The target is a DUF4279 domain-containing protein from Streptomyces.

Target sequence: MEYAQSEYPWTAATATLEVRGDTLEPDVVSTRLGLTPHGKKAPGPDPRGYDGDSAGLWMLDASPWPGKSLAEQLEELSEVVEAHADALRELQDSGCEVRVVAFGFVGGVAHLEISAECVRRLGAQGISLHLDPSSNSR

Starting binder: MSRRVIYEVEFRDDDGELRELVLVEEDDEEEDAEAFEELFFLVLRKVEELPVRSFKVIIIVEDVRR

Predicted complex (target, then binder):
């Protein structure tokens, strides 16, 4: 089966560079990278009492230009990772987890094409790609 | 209220020929939705071994009741 540029879109799909750590103050990440995050959370207790939400979190979304596919968003973030490799490595050495996450709503089936170069850039930095599809879209 | 995710990863060369196909199922525990992260390391090996510029992930999501 051949795929040209097929459109099985994830609805509301966003690729995000995520830095997470049990004691991470997210403004440290902003300062070290020279980047302004889309979202951040200081470390602290989860309001619901679960232990999985206590970590500090720093999140940078790819640029949301009209028509930018999830694949293009991943390319952009892989370039950010490469450009900030030393700072990200220092954060990893301090115990932070760094990953790229693709989140979106999938109404049953979706396709995502990822370049080999994107994967090589992430792998060279020890940064994993995580896919987080959701069936909640209507 | 569980969720099943299947990842079908297709590695095709520039001529469109399928070189490798990998299937991975995420287990149905919602909090452990990281099956693709484990697959990511396999993908790294495949992009180093195969003459491919890109790969396609087909993602199938279904709600599973028990």
């Amino acid at each position: 089966m051949e795929y040209a540029q097929s459109e099985y879109p994830w609805t509301a799909a966003t690729a995000t560079l995520e830095v997470r750590g049990d004691t991470l103050e997210p403004d440290v990440v902003s300062t070290r990278l020279g980047l302004t995050p889309h979202g951040k959370k200081a470390p602290g207790p989860d309001p619901r009492g679960y232990d999985g939400d206590s970590a500090g979190l720093w999140m940078l979304d790819a640029s949301p230009w009209p028509g930018k596919s999830l694949a293009e968003q991943l390319e952009e973030l892989s370039e950010v990772v490469e450009a900030h490799a030393d700072a990200l490595r220092e954060l990893q050495d301090s115990g932070c987890e760094v990953r790229v996450v693709a989140f979106g709503f999938v109404g049953g089936v979706a396709h995502l094409e990822i370049s080999a170069e994107c994967v090589r850039r992430l792998g060279a930095q020890g940064i994993s790609l995580h896919l987080d599809p959701s069936s909640n879209s209507r | 209220m569980s969720r099943r995710v299947i990842y079908e990863v297709e590695f095709r060369d520039d001529d469109g020929e399928l070189r490798e196909l990998v299937l991975v199922e995420e287990d149905d525990e919602e909090e452990d939705a990281e099956a693709f992260e484990e697959l990511f390391f396999l993908v790294l090996r495949k992009v180093e071994e195969l003459p491919v510029r890109s790969f396609k992930v087909i993602i199938i999501v279904e709600d599973v009741r028990r």

Every structure and outcome here comes from computation, and no affinity has been measured.

## Mutant 1

The starting binder, our first baseline, receives E34D, F55Y and V61N. Helix residue E34 has no lasting target contact. In the third strand, F55 rests on target I114 and V119, and V61 on target V106 and S135.

Predicted affinity is lower. Y55 keeps the old contacts, while N61 hydrogen-bonds to target S135 but leaves V106. Added polarity may suit these greasy spots poorly.

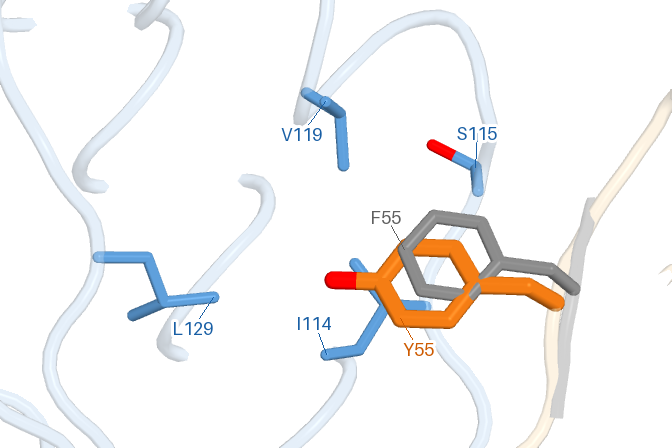
F55Y near target I114 and V119, with the old side chain gray, the new one orange and target residues blue. These views use one predicted model apiece and draw its polar contacts as dashes; the text counts only contacts that most of the models share.

## Mutant 2

E10L and R12W change first-strand positions with no steady hold on the target, and K56Q replaces a lysine lying against target H111.

Binding is predicted to diminish sharply. The binder can no longer be placed reliably, so there are no contacts to explain why.

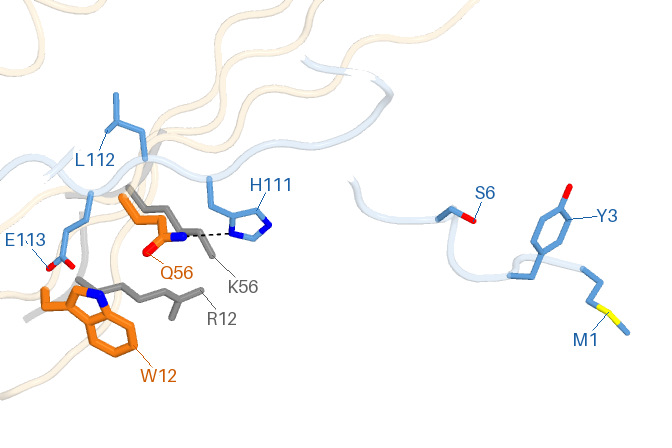
K56Q and R12W, with target H111, L112 and E113.

## Mutant 3

Next come V43F, V47W, K56M and V61L. Helix residue V43 touches target V119, and V47 meets A116, V119 and R120. K56 and V61 sit against target H111 and V106, respectively.

The combination is predicted to be strongly deleterious, and no trustworthy complex emerges. All three valines grow, so crowding is a plausible cause.

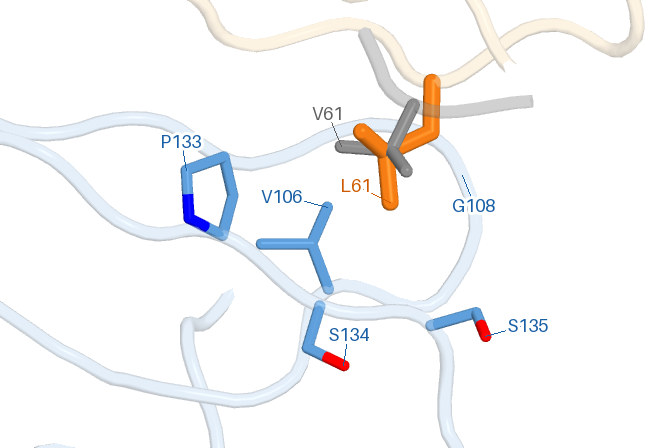
V61L near target V106, G108 and S135.

## Mutant 4

F55L, K56I and I59T all lie in the third strand, which pairs with a target strand. F55 contacts target I114 and V119, K56 contacts H111, and I59 contacts W10 and P133.

These mutations are predicted to improve binding and become part of the baseline. L55 preserves its contacts, I56 leans on target E113, and T59 adds target V106. Isoleucine and threonine both favor strands, which may help the pairing.

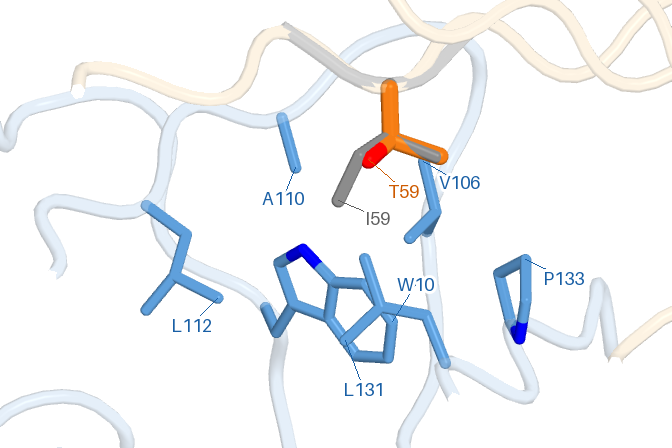
I59T among target W10, V106 and P133.

## Mutant 5

In the helix, we have A33G, F41L and L44Y. A33 sits against target H130, F41 has no regular partner, and L44 lies on target V119 and G123.

Predicted affinity is higher, and all three carry forward. Y44 additionally reaches target R120, while G33 only brushes H130 and L131. The broad tyrosine ring may cover the target helix better, though its contribution is not isolated.

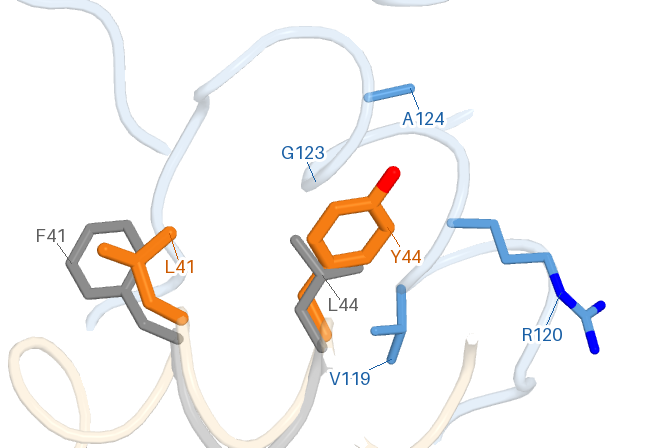
L44Y and F41L, with target V119, R120 and G123.

## Mutant 6

D32A removes a helix aspartate that hydrogen-bonds through backbone with target H130 and sits near the similarly charged D132. S54K replaces a strand serine hydrogen-bonded to target E113.

The pair is predicted to be beneficial, giving a new baseline. K54 forms a salt bridge with target E113, and binder G33 picks up the bond to H130. Added attraction and relieved repulsion could both contribute.

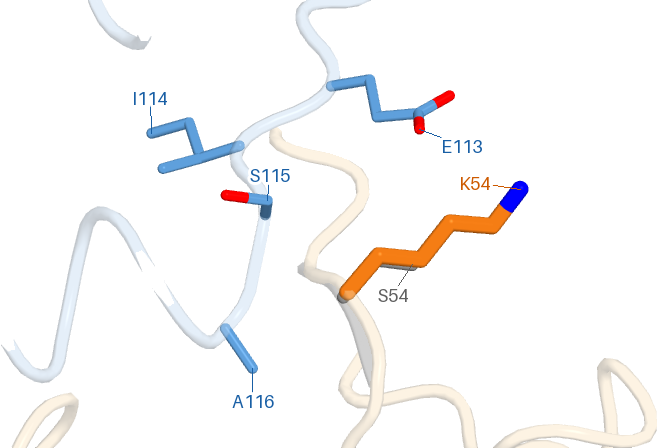
S54K beside target E113.

## Mutant 7

This mutant combines E37W, Y44V and V61H. Helix residue E37 forms a salt bridge with target R99 and hydrogen bonds with S128 and H130. Y44 covers target V119, R120 and G123, and V61 touches V106.

The changes are predicted to impair binding. W37 lies on target S128 and H130 without the polar bonds, V44 loses R120, and H61 trades V106 for P133 and S135. Poorer packing at 44 and 61 may be responsible.

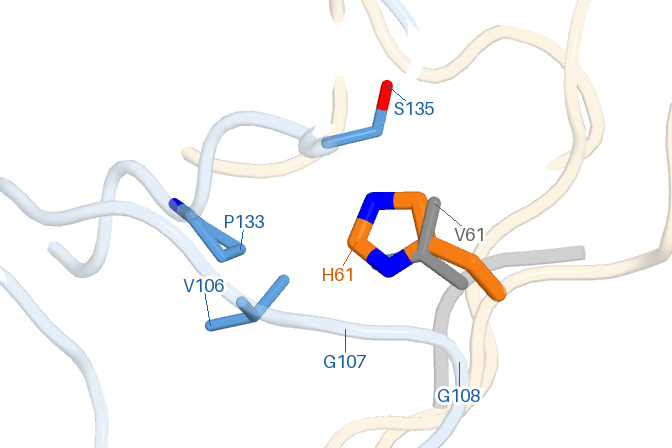
V61H near target V106, P133 and S135.

## Mutant 8

The mutations are G33W, V52E, L55R and V61T. G33 and loop residue V52 make backbone hydrogen bonds with target H130 and R120, respectively. L55 nestles against target I114 and V119, and V61 against V106.

Predicted affinity is much lower. The binder shifts: W33 meets target P133, E52 and T61 largely disengage, and R55 pairs with target E113. That salt bridge seems a poor substitute for hydrophobic packing.

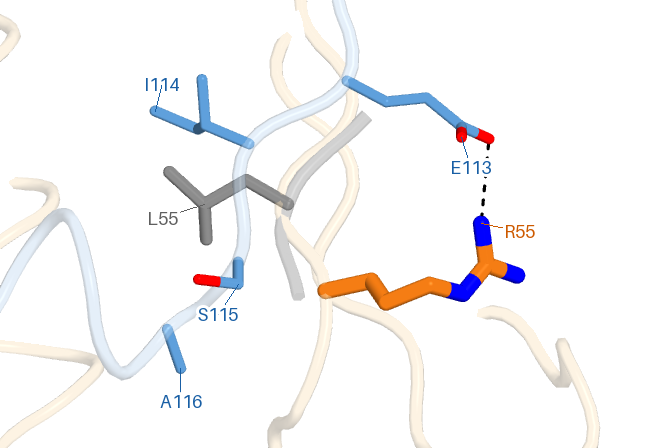
L55R near target E113 and I114, with the old binder laid onto the new pose.

## Mutant 9

E29Q, G33A and F40S alter the helix. E29 grazes target P133 to S135, G33 bonds to H130, and F40 spans V119, L122, S128 and L129.

Here the mutations are predicted to diminish binding. Q29 and S40 gain hydrogen bonds to the target backbone, but A33 loses the bond to H130, and S40 touches only L129. Serine probably leaves this hydrophobic patch underfilled.

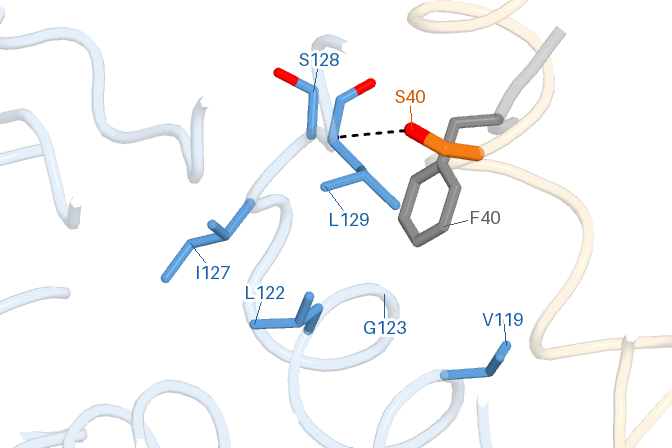
F40S with target V119, L122, S128 and L129.

## Mutant 10

Now consider E34Q, V47E and R53N. E34 skims target H130, V47 rests on A116, V119 and R120, and R53 pairs its backbone with A116.

A large loss of binding is predicted. N53 retains the pairing, but Q34 and E47 make no steady contact. Even with target R120 nearby, position 47 appears to need nonpolar packing more than negative charge.

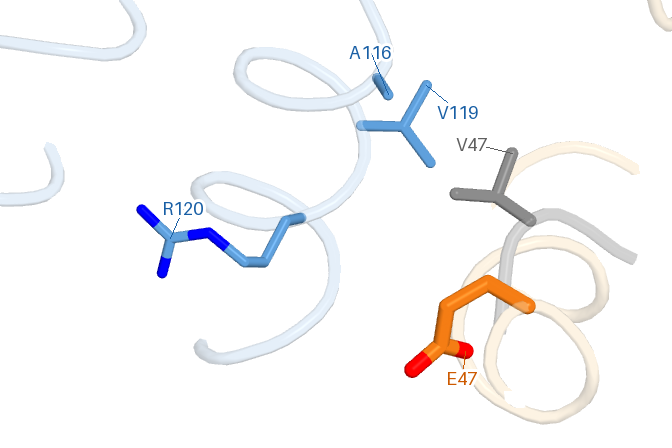
V47E near target A116, V119 and R120.

## Mutant 11

Y7F, E37A, V43I and R53D come together. First-strand Y7 hydrogen-bonds to the backbone of target L131, and E37 bonds with target R99, S128 and H130. V43 touches target V119, and R53 pairs with A116.

The set is predicted to boost binding and joins the baseline. F7 lies against target L131 and P133, A37 against H130, I43 only brushes V119, and D53 keeps the pairing. Binder G33 now bonds with target L131 and D132, suggesting that a snugger helix outweighs the salt bridges lost at 37 and 54.

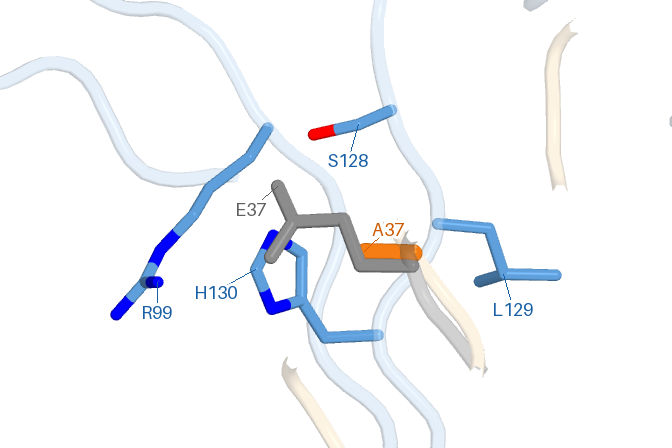
E37A with target R99, S128 and H130.

## Mutant 12

Along the helix come E34W, F36Y, F40I and V47S. E34 scarcely reaches the target, and F36 contacts target L129 and L131. F40 covers the target patch from V119 to L129, and V47 sits on A116, V119 and R120.

Predicted affinity falls steeply. W34 stays peripheral, Y36 keeps only target L131, I40 only L129, and S47 merely grazes R120. The helix's thinner hydrophobic contact is the likely cause.

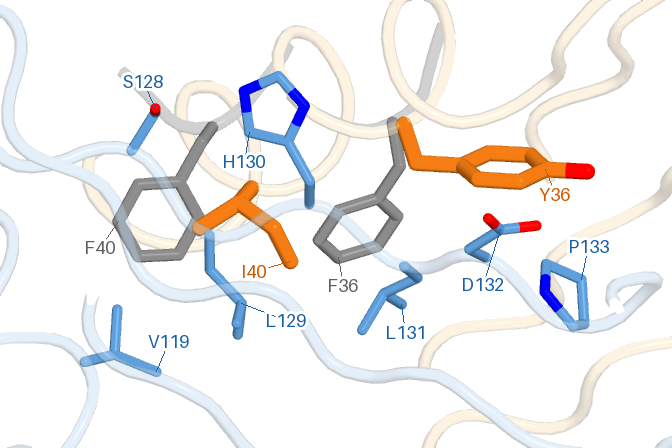
F40I and F36Y, with target V119, L129 and L131.

## Mutant 13

F7Y restores the original tyrosine where F7 meets target L131 and P133. L55P replaces a leucine that touches target V119 and pairs its backbone with I114.

This mutant is predicted to impair binding severely. The binder moves, both new residues nearly lose contact, and binder I56 takes over the pairing with I114. Proline lacks a backbone NH, so it probably forces the strand out of register.

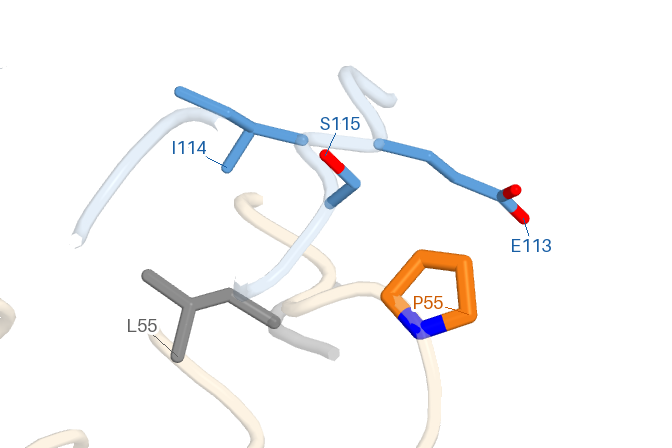
L55P near target E113, I114 and S115, with the old binder laid onto the new pose.

## Mutant 14

Here we test F36Y, F40Y, Y44M and K54R. Both phenylalanines contact target L129, Y44 lies across V119, R120 and G123, and K54 touches E113.

The predicted effect is strongly deleterious. Y36 and Y40 hydrogen-bond to the backbones of target L131 and I127, and R54 stays on E113. However, Y40 leaves target V119 and L122, and M44 leaves R120. Satisfying the hydroxyls may draw the rings from better positions.

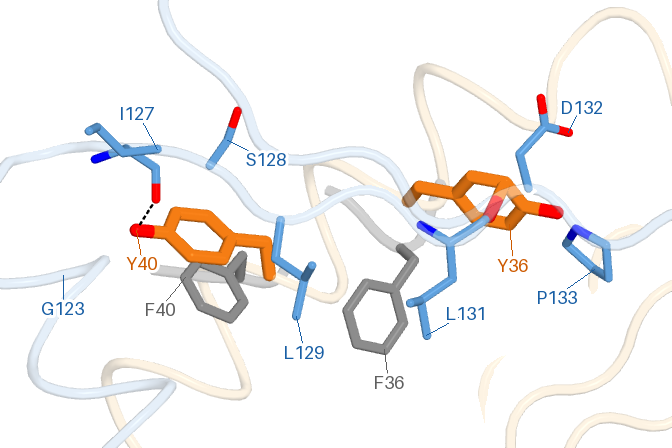
F40Y and F36Y, with target I127, L129 and L131.

## Mutant 15

R3I, L55A, I58V and I60F change the binder's strands, where the old residues touch target S135, V119, H111 and V109, respectively.

Affinity is predicted to be lower. V58 and F60 keep their partners, but I3 hardly reaches S135. A55 retains its backbone pairing while losing V119, suggesting that the side chain matters too.

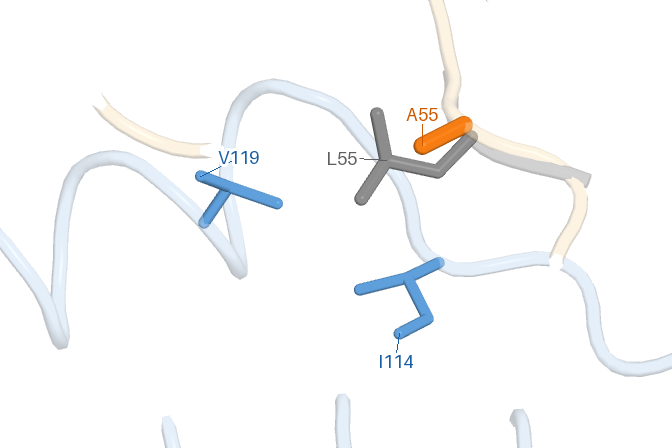
L55A near target I114 and V119.

## Mutant 16

G33S, F36W and Y44W enlarge helix residues. G33 bonds with target L131 and D132, F36 contacts L129 and L131, and Y44 contacts V119, R120 and G123.

Together they are predicted to diminish binding greatly. S33 touches target D132 without the hydrogen bonds, W36 bonds to the L129 backbone, and W44 loses R120. Extra bulk may prevent the helix from settling closely.

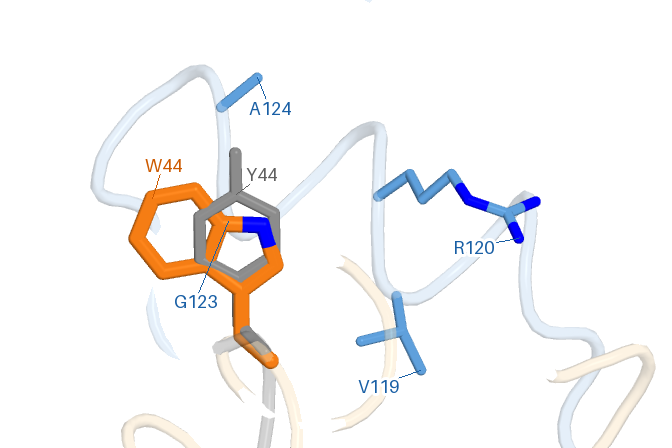
Y44W with target V119, R120 and G123.

## Mutant 17

The mutations are E29S, D53Y and V57N. E29 hydrogen-bonds to target S135. D53 and V57 pair their backbones with target A116 and L112, and V57 also touches I114.

Predicted affinity is far lower. S29 and Y53 disengage, N57 barely reaches the target, and the strand pairing slips. Asparagine, polar and less suited to strands than valine, may encourage that shift.

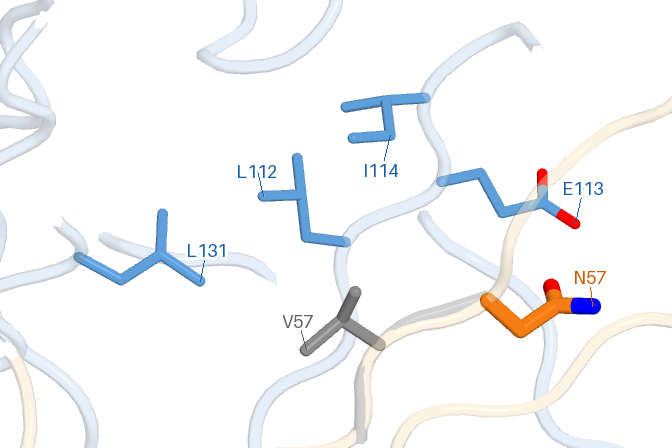
V57N near target L112, E113 and I114.

## The overall best design

Mutant 11 comes out best, with a confidently modelled interface and much higher predicted affinity than the starting binder.

Final binder: MSRRVIFEVEFRDDDGELRELVLVEEDDEEEAGEAFAELFLLIYRKVEELPVDKLIVITIVEDVRR

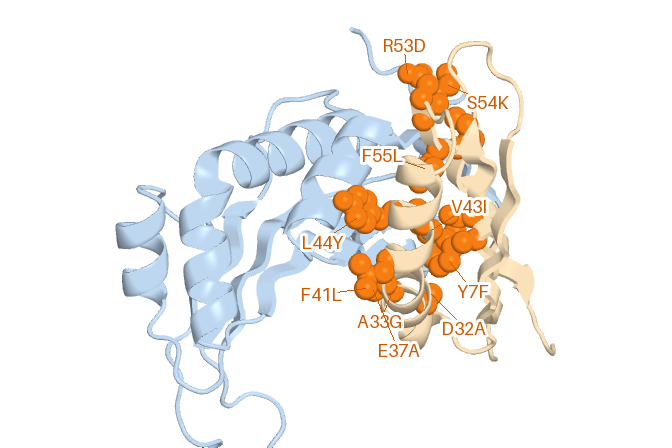
The final complex, target pale blue and binder pale orange, with side chains changed from the start as orange spheres.

## What the target wants

The predictions favor a binder strand, residues 53 to 61, paired with target G108 to A116. It does best with leucine at 55, valine at 57 and 61, and strand-friendly residues such as I56 and T59.

Alongside it, they favor a helix presenting phenylalanine at 36 and 40 to the patch around target L129, with tyrosine at 44 and valine at 47 against target V119 and R120. Small residues at 32, 33 and 37, especially glycine at 33, appear to let the helix approach target H130 to P133, where binder F7 also sits.

Because mutations always came in groups, these individual preferences are inferences. The predictions argue against proline in the pairing strand, polar replacements at 40, 47, 55, 57 or 61, a side chain at 33, and trading hydrophobic packing for an extra hydrogen bond or salt bridge.